# Editing a nanobody against a DUF6455 protein

The target is a DUF6455 domain-containing protein from Methyloceanibacter.

Target sequence: MPNSRLLWPTREELRQRYELMDRMMETRGVDVLAALRVDGGLAFIEARAKCRYCQHEGVCRHWLASEGQRGPADFCPNAAFFKSLIES

Starting nanobody, numbered sequentially along the chain: QVQLQESGGGLVQAGGSLRLSCAASGRTDSTYYMGWFRQAPGKEREFVAAVDTILLDTYNADSVKGRFTISRDNAKNTVSLQMNSLKPEDTAVYYCAALTFDLRRRTPEYYWGQGTQVTVSS

Predicted starting complex, target first:
């Protein structure tokens, strides 16, 4: 079902995706200030881009609704980035 | 497929101000941020500031927070960097960047301008 959402997310969709990223970071215990310092801040911008274009939004929402009780968030394209910040 | 043209660099005394501008043209439909990077002699290129192309959210590297402000002009497809309270440590070549995302490879891609020299004398 083609629509403008496949080509370019709306402002509302972007905010919702960035909120999912923020909630994911909070749920996993990622220190946001530490994330912003990686690679001069570029790593965080890249993480935002991965969420902006993520194909797993529905899975992400479901995982967050369960507060991560079902285990690791392996669907997440930022999983490795977040893990590196939890273990440092 | 994104072309970037910087302007506004130059020589300024410490404590002074400069404003850099960058005009973007070409394919921008997958550009998620526009921003600035800088490279001082003998150092790696570092991120300075970026602005989201849709939400206009901004952020800055720690080293320039409170001193540099990035903004985007929607009508002209330009991004500007207002640099205040300049220090000799800010001396570098400043590069405009378009941060894009390759949807097929699902990887970031960067497009760069030619760079503009900023020199801050003590």
């Amino acid at each position: 079902m083609p629509n403008s959402r496949l080509l370019w997310p709306t402002r509302e969709e972007l905010r919702q995706r960035y909120e999912l990223m923020d909630r994911m970071m909070e749920t996993r215990g990622v220190d946001v200030l530490a994330a912003l310092r990686v690679d001069g801040g570029l790593a965080f911008i890249e993480a935002r881009a991965k969420c902006r274009y993520c194909q797993h939004e529905g899975v992400c929402r479901h995982w967050l609704a369960s507060e991560g009780q079902r285990g690791p968030a392996d669907f997440c394209p930022n999983a490795a980035f977040f893990k590196s910040l939890i273990e440092s | 497929q994104v072309q970037l043209q910087e302007s506004g660099g130059g020589l300024v005394q410490a404590g002074g101000s400069l404003r850099l501008s960058c005009a973007a043209s070409g394919r921008t439909d997958s550009t998620y941020y526009m921003g600035w990077f800088r490279q001082a002699p003998g150092k790696e290129r570092e991120f300075v500031a970026a602005v989201d192309t849709i939400l206009l959210d901004t952020y800055n590297a720690d080293s320039v927070k409170g001193r540099f402000t990035i903004s985007r002009d929607n009508a002209k497809n330009t991004v500007s960097l207002q640099m205040n309270s300049l220090k000799p440590e800010d001396t570098a070549v400043y590069y405009c960047a378009a941060l894009t995302f390759d949807l097929r490879r699902r990887t970031p891609e960067y497009y760069w301008g030619q760079g503009t020299q900023v020199t801050v004398s003590s």

All structures and effects on binding here are computed predictions, not measurements.

## Design 1: L99F and Y110F

In the binder's CDR3, Leu99 rests against target Ile45, while Tyr110 contacts target Leu42 and hydrogen-bonds to Glu46. What do L99F and Y110F do to predicted affinity?

Result: They lower it, and the starting design stays. The variant cannot be placed reliably. Either crowding at 99 or the missing hydroxyl at 110 could be responsible.

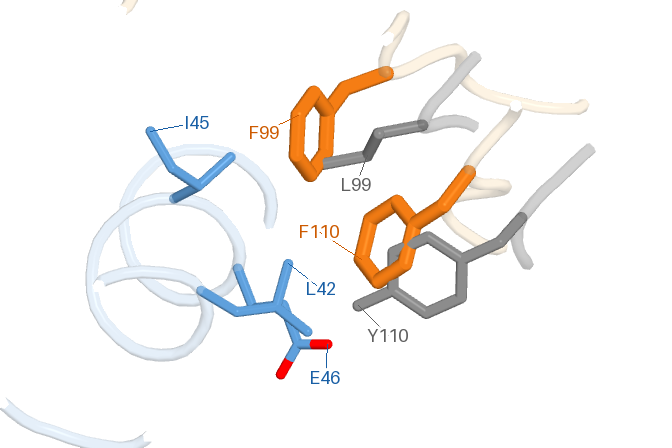
Y110F and L99F, with old side chains gray, new ones orange, and target Leu42, Ile45 and Glu46 blue. Dashes in these pictures mark polar contacts in a single prediction; a bond that most other predictions lack is treated as absent in the text.

## Design 2: D52L, L99F and R106G

Binder Asp52, in CDR2, hydrogen-bonds to target Tyr18 and forms a salt bridge with target Arg52. Binder Leu99 meets target Ile45, and binder Arg106 bonds to target Tyr53's backbone and touches Gln55. Does predicted binding get worse or better with D52L, L99F and R106G?

Result: Worse, most likely, so the edits are dropped. No dependable complex emerges. Losing two polar anchors may matter, but no edit is isolated.

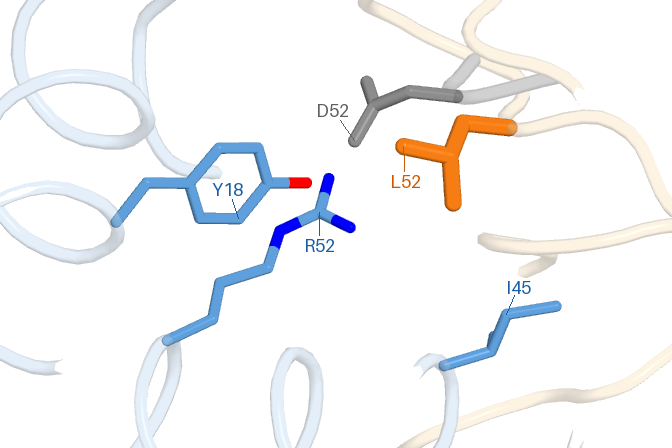
D52L with target Tyr18, Ile45 and Arg52.

## Design 3: T100S

Thr100, in CDR3, has no lasting contact with the target. Does T100S make a stronger binder, a weaker one, or no change?

Result: A weaker binder is predicted, with uncertain placement, so threonine stays. The contacts do not explain this.

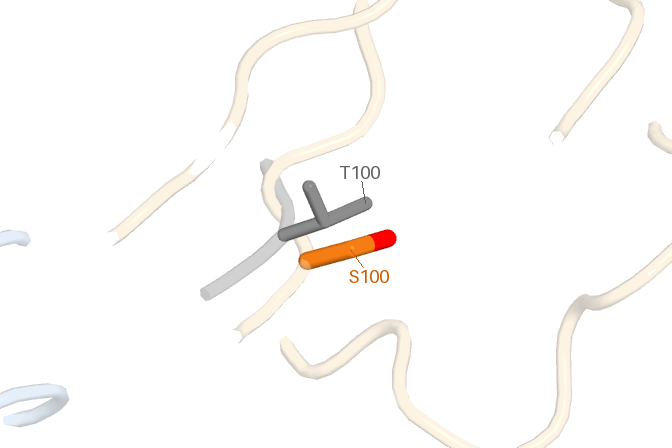
T100S, with no target residue near enough to draw.

## Design 4: Y32I, Y33F and F101Y

In CDR1, Tyr32 contacts target Ala49 and Arg52, with a backbone hydrogen bond to the latter, and Tyr33 contacts target Ile45 and Arg48. CDR3's Phe101 meets target Tyr53. Are Y32I, Y33F and F101Y favourable for binding?

Result: Yes, they are predicted to be, and this becomes the best design so far. Binder Ile32 adds target Tyr53 but loses the backbone bond, Phe33 keeps its partners, and Tyr101 adds target Ala49 and Lys50. Binder Asp52 loses its salt bridge. Broader packing along the helix may outweigh the polar losses, though no single edit can be credited.

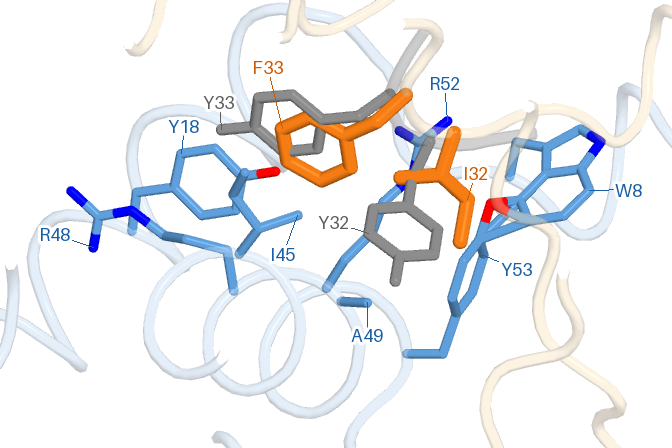
Y32I and Y33F with target residues including Ile45, Arg48, Ala49, Arg52 and Tyr53.

## Design 5: D29K, A50S and L103F

CDR1's Asp29 grazes target Trp8, CDR2's Ala50 grazes target Ile45, and CDR3's Leu103 leans on target Tyr53. Is the variant with D29K, A50S and L103F expected to bind worse?

Result: Yes, worse, and it is set aside. Without a trustworthy structure, the charge reversal, added hydroxyl and larger side chain all remain suspects.

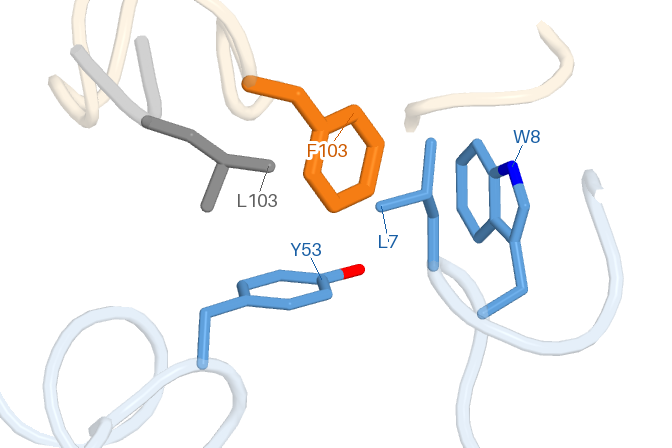
L103F with target Leu7, Trp8 and Tyr53.

## Design 6: Y110Q

Binder Tyr110 lies against target Leu42 and Glu46, hydrogen-bonding to the glutamate. How does Y110Q change modelled binding?

Result: It erodes it, so tyrosine stays. Gln110 keeps only Leu42, and the binder shifts: its Leu99 gains target Ile45 while its Tyr101 loses target Lys50. Tyrosine probably suits this spot by offering both a ring for the leucine and a hydroxyl for the carboxylate.

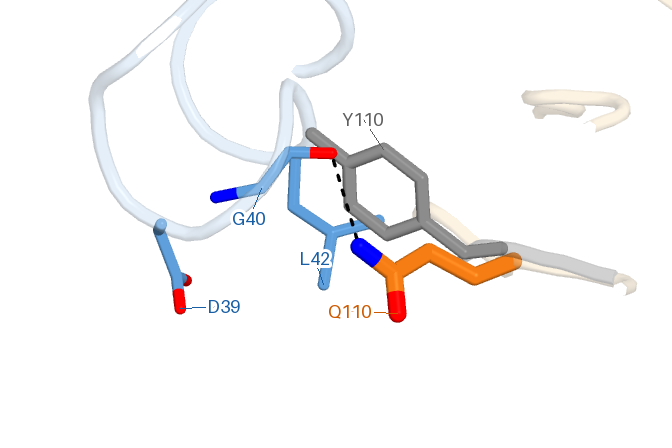
Y110Q with target Asp39, Gly40 and Leu42, the old binder laid onto the new pose.

## Design 7: Y59F

CDR2's Tyr59 sits against target Phe44 and Ile45. What does Y59F do to predicted affinity?

Result: It leaves it about unchanged, and the edit is not kept. Phe59 holds both contacts and adds target Leu36, suggesting that the ring does most of the work on this hydrophobic patch.

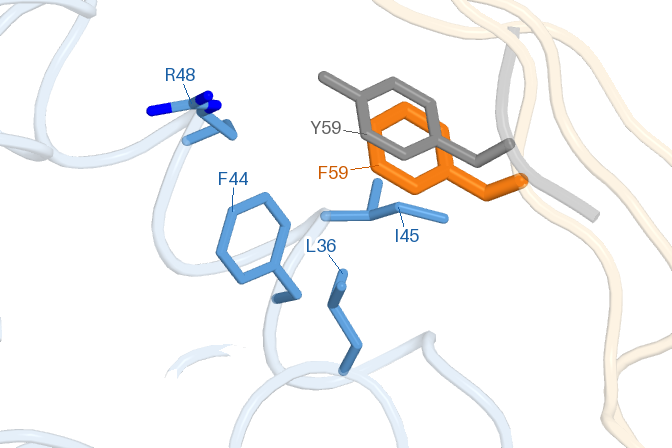
Y59F with target Leu36, Phe44, Ile45 and Arg48.

## Design 8: D52Y, R106K and Y110D

Binder Asp52, Arg106 and Tyr110 hydrogen-bond to target Tyr18, Gln55 and Glu46 respectively, and Tyr110 also covers target Leu42. Does predicted binding get worse or better with D52Y, R106K and Y110D?

Result: Far worse, most likely, and the edits are discarded. The binding geometry is unresolved. Repulsion between binder Asp110 and target Glu46 is plausible, as is crowding at binder position 52.

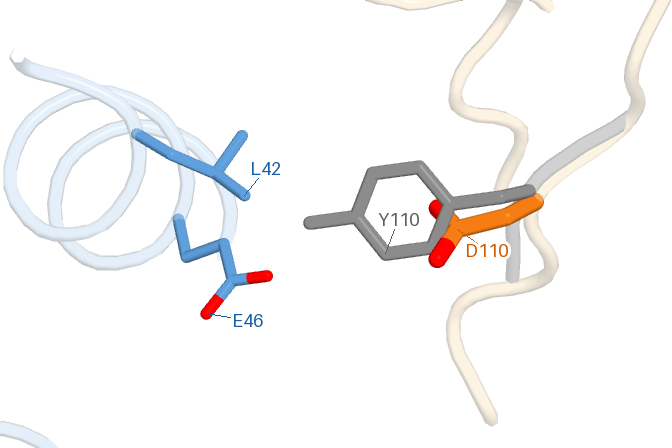
Y110D with target Leu42 and Glu46, the variant laid onto the earlier design's pose.

## Design 9: L56G

CDR2's Leu56 makes no consistent target contact. Which bin fits L56G: stronger binder, weaker binder, or no change?

Result: Stronger binder, by prediction, making this the best design so far. Gly56 has no regular partner either, so contacts do not explain the gain. Glycine may let the loop turn more comfortably.

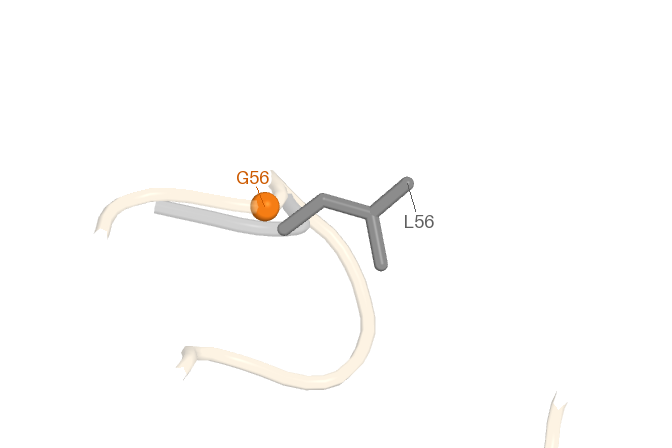
L56G, with no target residue close enough to show.

## Design 10: I32Y, Y59F and R106S

Binder Ile32 contacts target Ala49 and Arg52. Binder Tyr59 meets target Phe44 and Ile45 and now hydrogen-bonds to Arg48, while binder Arg106 brushes target Gln55. Are I32Y, Y59F and R106S favourable?

Result: No, they are predicted to be strongly unfavourable and are dropped. No convincing complex forms. Y59F alone is neutral in an earlier background, which casts suspicion on the other two, although it now removes a hydrogen-bonding group.

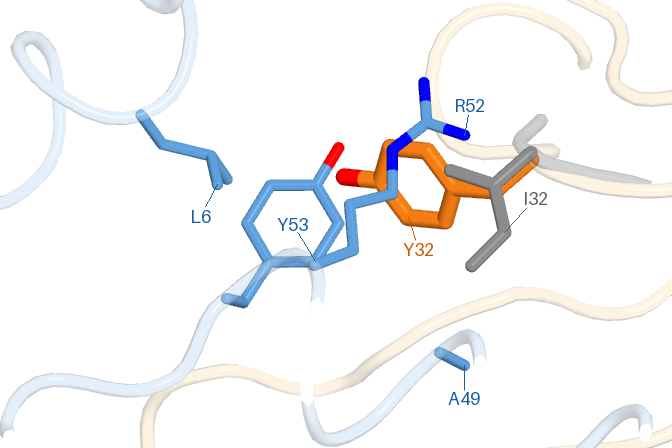
I32Y with target Leu6, Ala49, Arg52 and Tyr53.

## Design 11: Y101F

Binder Tyr101 spans target Ala49, Lys50 and Tyr53. Is the Y101F variant expected to bind worse?

Result: No, about equally, and tyrosine stays. Phe101 keeps the same partners, so the hydroxyl appears dispensable.

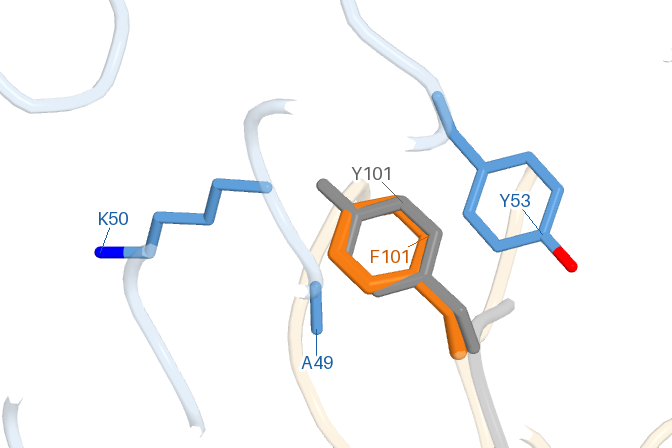
Y101F with target Ala49, Lys50 and Tyr53.

## Design 12: L55W

CDR2's Leu55 nestles among target Arg11, Leu14, Arg15 and Tyr18. How does L55W change predicted binding?

Result: It erodes it severely, so leucine stays. The variant finds no reliable position, perhaps because tryptophan is too bulky for this niche on the helix.

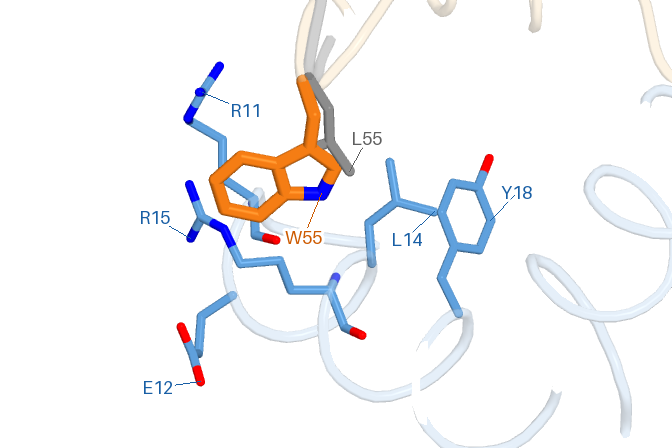
L55W with target Arg11, Leu14, Arg15 and Tyr18, the variant laid onto the earlier design's pose.

## Design 13: L103W

Binder Leu103 rests on target Tyr53. What does L103W do to computed affinity?

Result: It lowers it, and the edit is dropped. Trp103 keeps Tyr53 and reaches target Leu6. Binder Ile54 gains target Arg52, but binder Tyr101 loses target Ala49. The large ring may disturb neighbouring packing that is worth more than the added contacts.

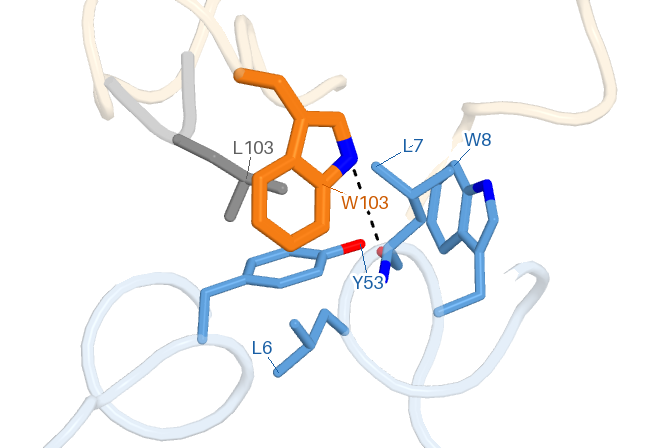
L103W with target Leu6, Leu7, Trp8 and Tyr53.

## Design 14: L55T and Y101T

Binder Leu55 contacts target Arg11, Leu14, Arg15 and Tyr18, and binder Tyr101 covers target Ala49, Lys50 and Tyr53. Does predicted binding get worse or better with L55T and Y101T?

Result: Far worse, most likely, and neither is kept. Thr55 retains only target Tyr18, and Thr101 meets target Trp8 instead of its old partners. Among other rearrangements, binder Tyr59, Leu103 and Tyr110 lose their links to target Arg48, Tyr53 and Leu42 respectively. Threonine is probably too small and polar at one or both sites.

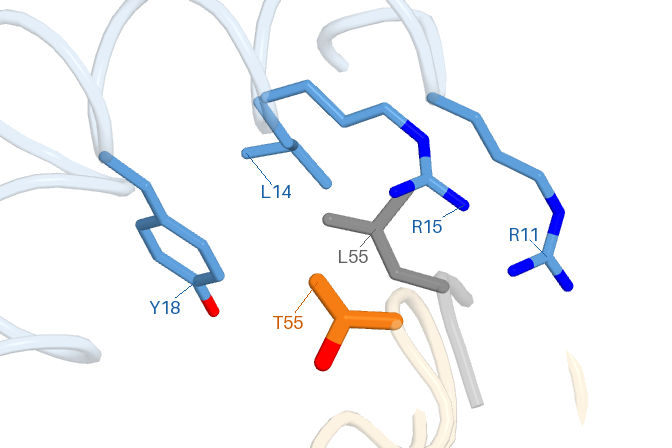
L55T with target Arg11, Leu14, Arg15 and Tyr18.

## Design 15: L99F, L103T and Y110E

In CDR3, Leu99 skims target Ile45 and Ala49, Leu103 meets target Tyr53, and Tyr110 contacts target Leu42 and bonds to Glu46. Do L99F, L103T and Y110E make a stronger binder, a weaker one, or no change?

Result: A far weaker binder is predicted, and the edits are discarded. Its placement is uncertain. An acid facing target Glu46 may contribute, as may altered packing at the other two positions.

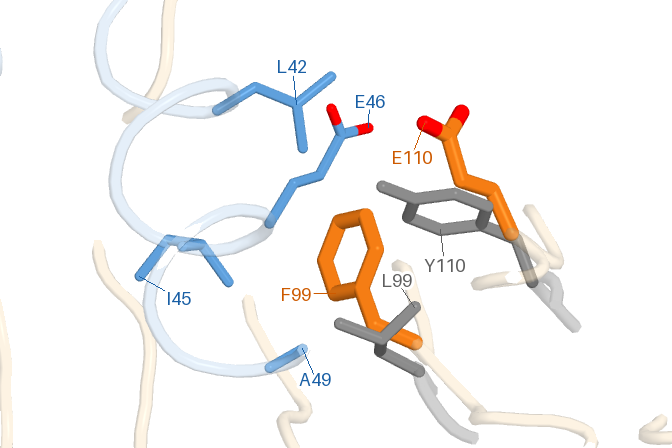
Y110E and L99F with target Leu42, Ile45, Glu46 and Ala49.

## Design 16: F33L

Binder Phe33 presses against target Ile45 and Arg48. Is F33L a favourable change?

Result: No, the prediction is highly unfavourable, so phenylalanine stays. No credible arrangement emerges. Both tyrosine and phenylalanine make these contacts, suggesting that the site needs a flat aromatic face.

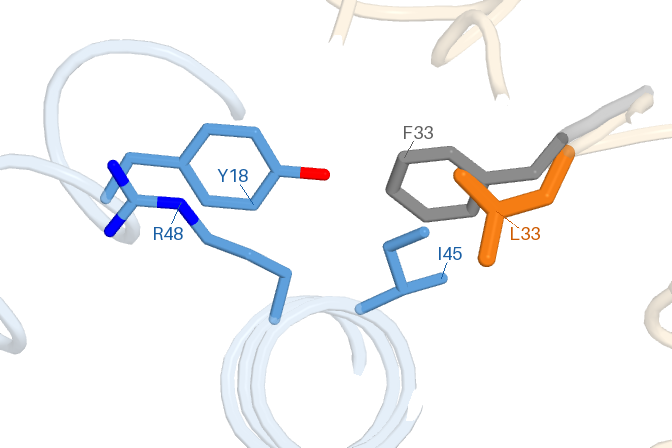
F33L with target Tyr18, Ile45 and Arg48, the variant laid onto the earlier design's pose.

## Design 17: I54L

CDR2's Ile54 touches target Arg11 and Leu14 and makes a backbone hydrogen bond with Arg11. Is the I54L variant expected to bind worse?

Result: No, better, and it becomes the best design so far. Leu54 makes the same contacts, so they do not explain the gain. Branching farther from the backbone may ease the fit.

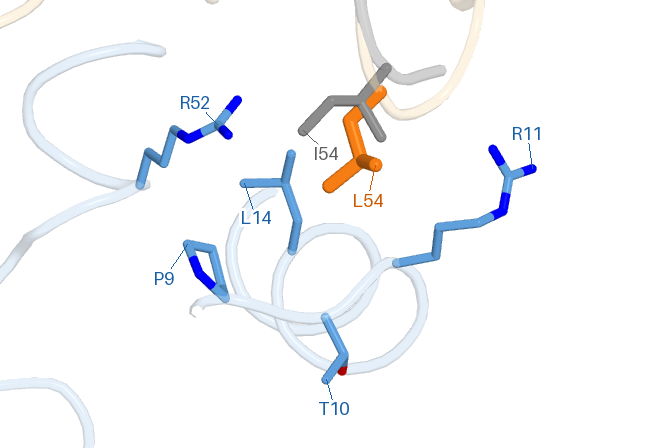
I54L with target Pro9, Thr10, Arg11, Leu14 and Arg52.

## Design 18: T31I and R105K

Neither CDR1's Thr31 nor CDR3's Arg105 holds a stable target contact. How do T31I and R105K change modelled binding?

Result: They boost it, and both join the best design so far. Neither new residue engages the target consistently, and binder framework residue Phe47 loses target Gly40. The contacts leave the gain unexplained.

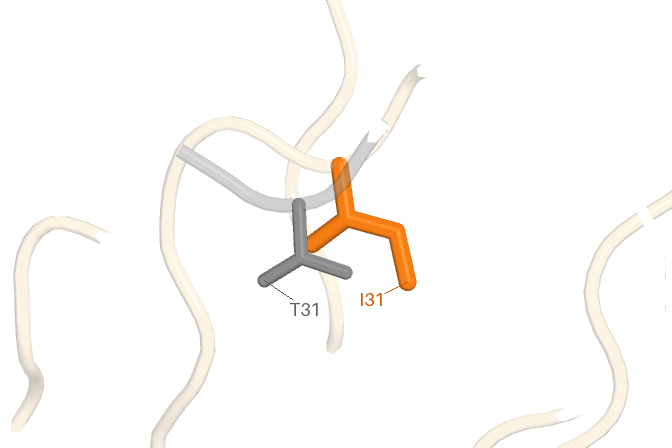
T31I, with no target residue within drawing range.

## Design 19: L54F and D57Y

In CDR2, Leu54 contacts target Arg11 and Leu14, with a backbone bond to Arg11, and Asp57 only just reaches target Tyr18. What do L54F and D57Y do to predicted affinity?

Result: They lower it and are dropped. Phe54 keeps the bond and Leu14 but loses its packing against Arg11, while Tyr57 settles on Tyr18. Binder Phe47 and Tyr59 gain target Gly40 and Leu36 respectively. A ring may fit position 54 poorly, though either edit could be the cause.

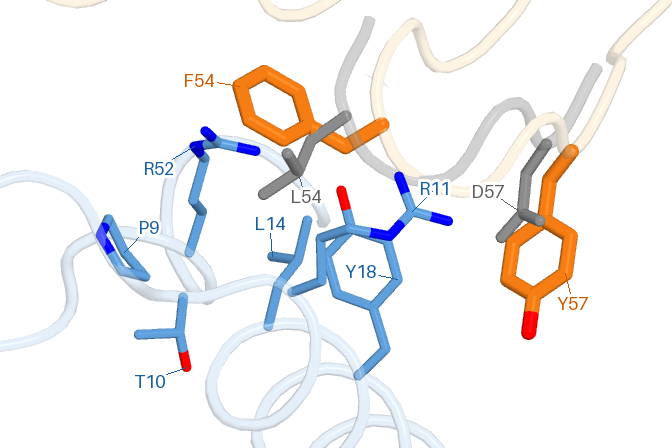
L54F and D57Y with target residues including Arg11, Leu14 and Tyr18.

## Which design is best overall?

Design 18 is, with far better predicted binding than the start and a confidently modelled interface. It carries T31I, Y32I, Y33F, I54L, L56G, F101Y and R105K.

Final sequence: QVQLQESGGGLVQAGGSLRLSCAASGRTDSIIFMGWFRQAPGKEREFVAAVDTLLGDTYNADSVKGRFTISRDNAKNTVSLQMNSLKPEDTAVYYCAALTYDLRKRTPEYYWGQGTQVTVSS

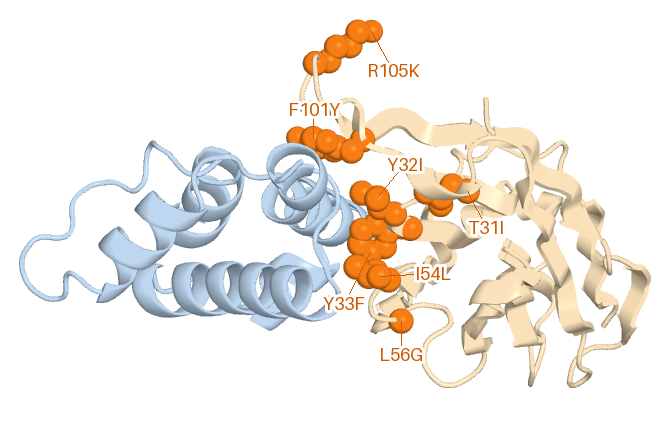
The final complex, with the target pale blue, the binder pale orange and side chains that differ from the start as orange spheres.

## What does this target want from a binder?

The predictions favour hydrophobic packing on two helical surfaces, edged by hydrogen bonds. Along target Leu42 to Tyr53, they favour aromatic rings at binder positions 33, 59 and 101, with tyrosine or phenylalanine about equal at the last two, and tyrosine at 110 to join target Leu42 and Glu46. Binder Ile32, Leu103, Pro108 and framework Phe37 and Phe47 complete this surface.

Along target Arg11 to Tyr18, they favour leucines at binder positions 54 and 55, followed by glycine at 56. In the final model, binder Asp52, Asp62 and Arg106 add polar links to target Tyr18, Arg37 and the Tyr53 backbone respectively, though none is tested alone.

The predictions argue against tryptophan at binder positions 55 or 103, leucine at 33, serine at 100 and glutamine at 110. Acids at 110, phenylalanine at 99 and threonine at 55 or 101 also look risky, but appear only alongside other edits.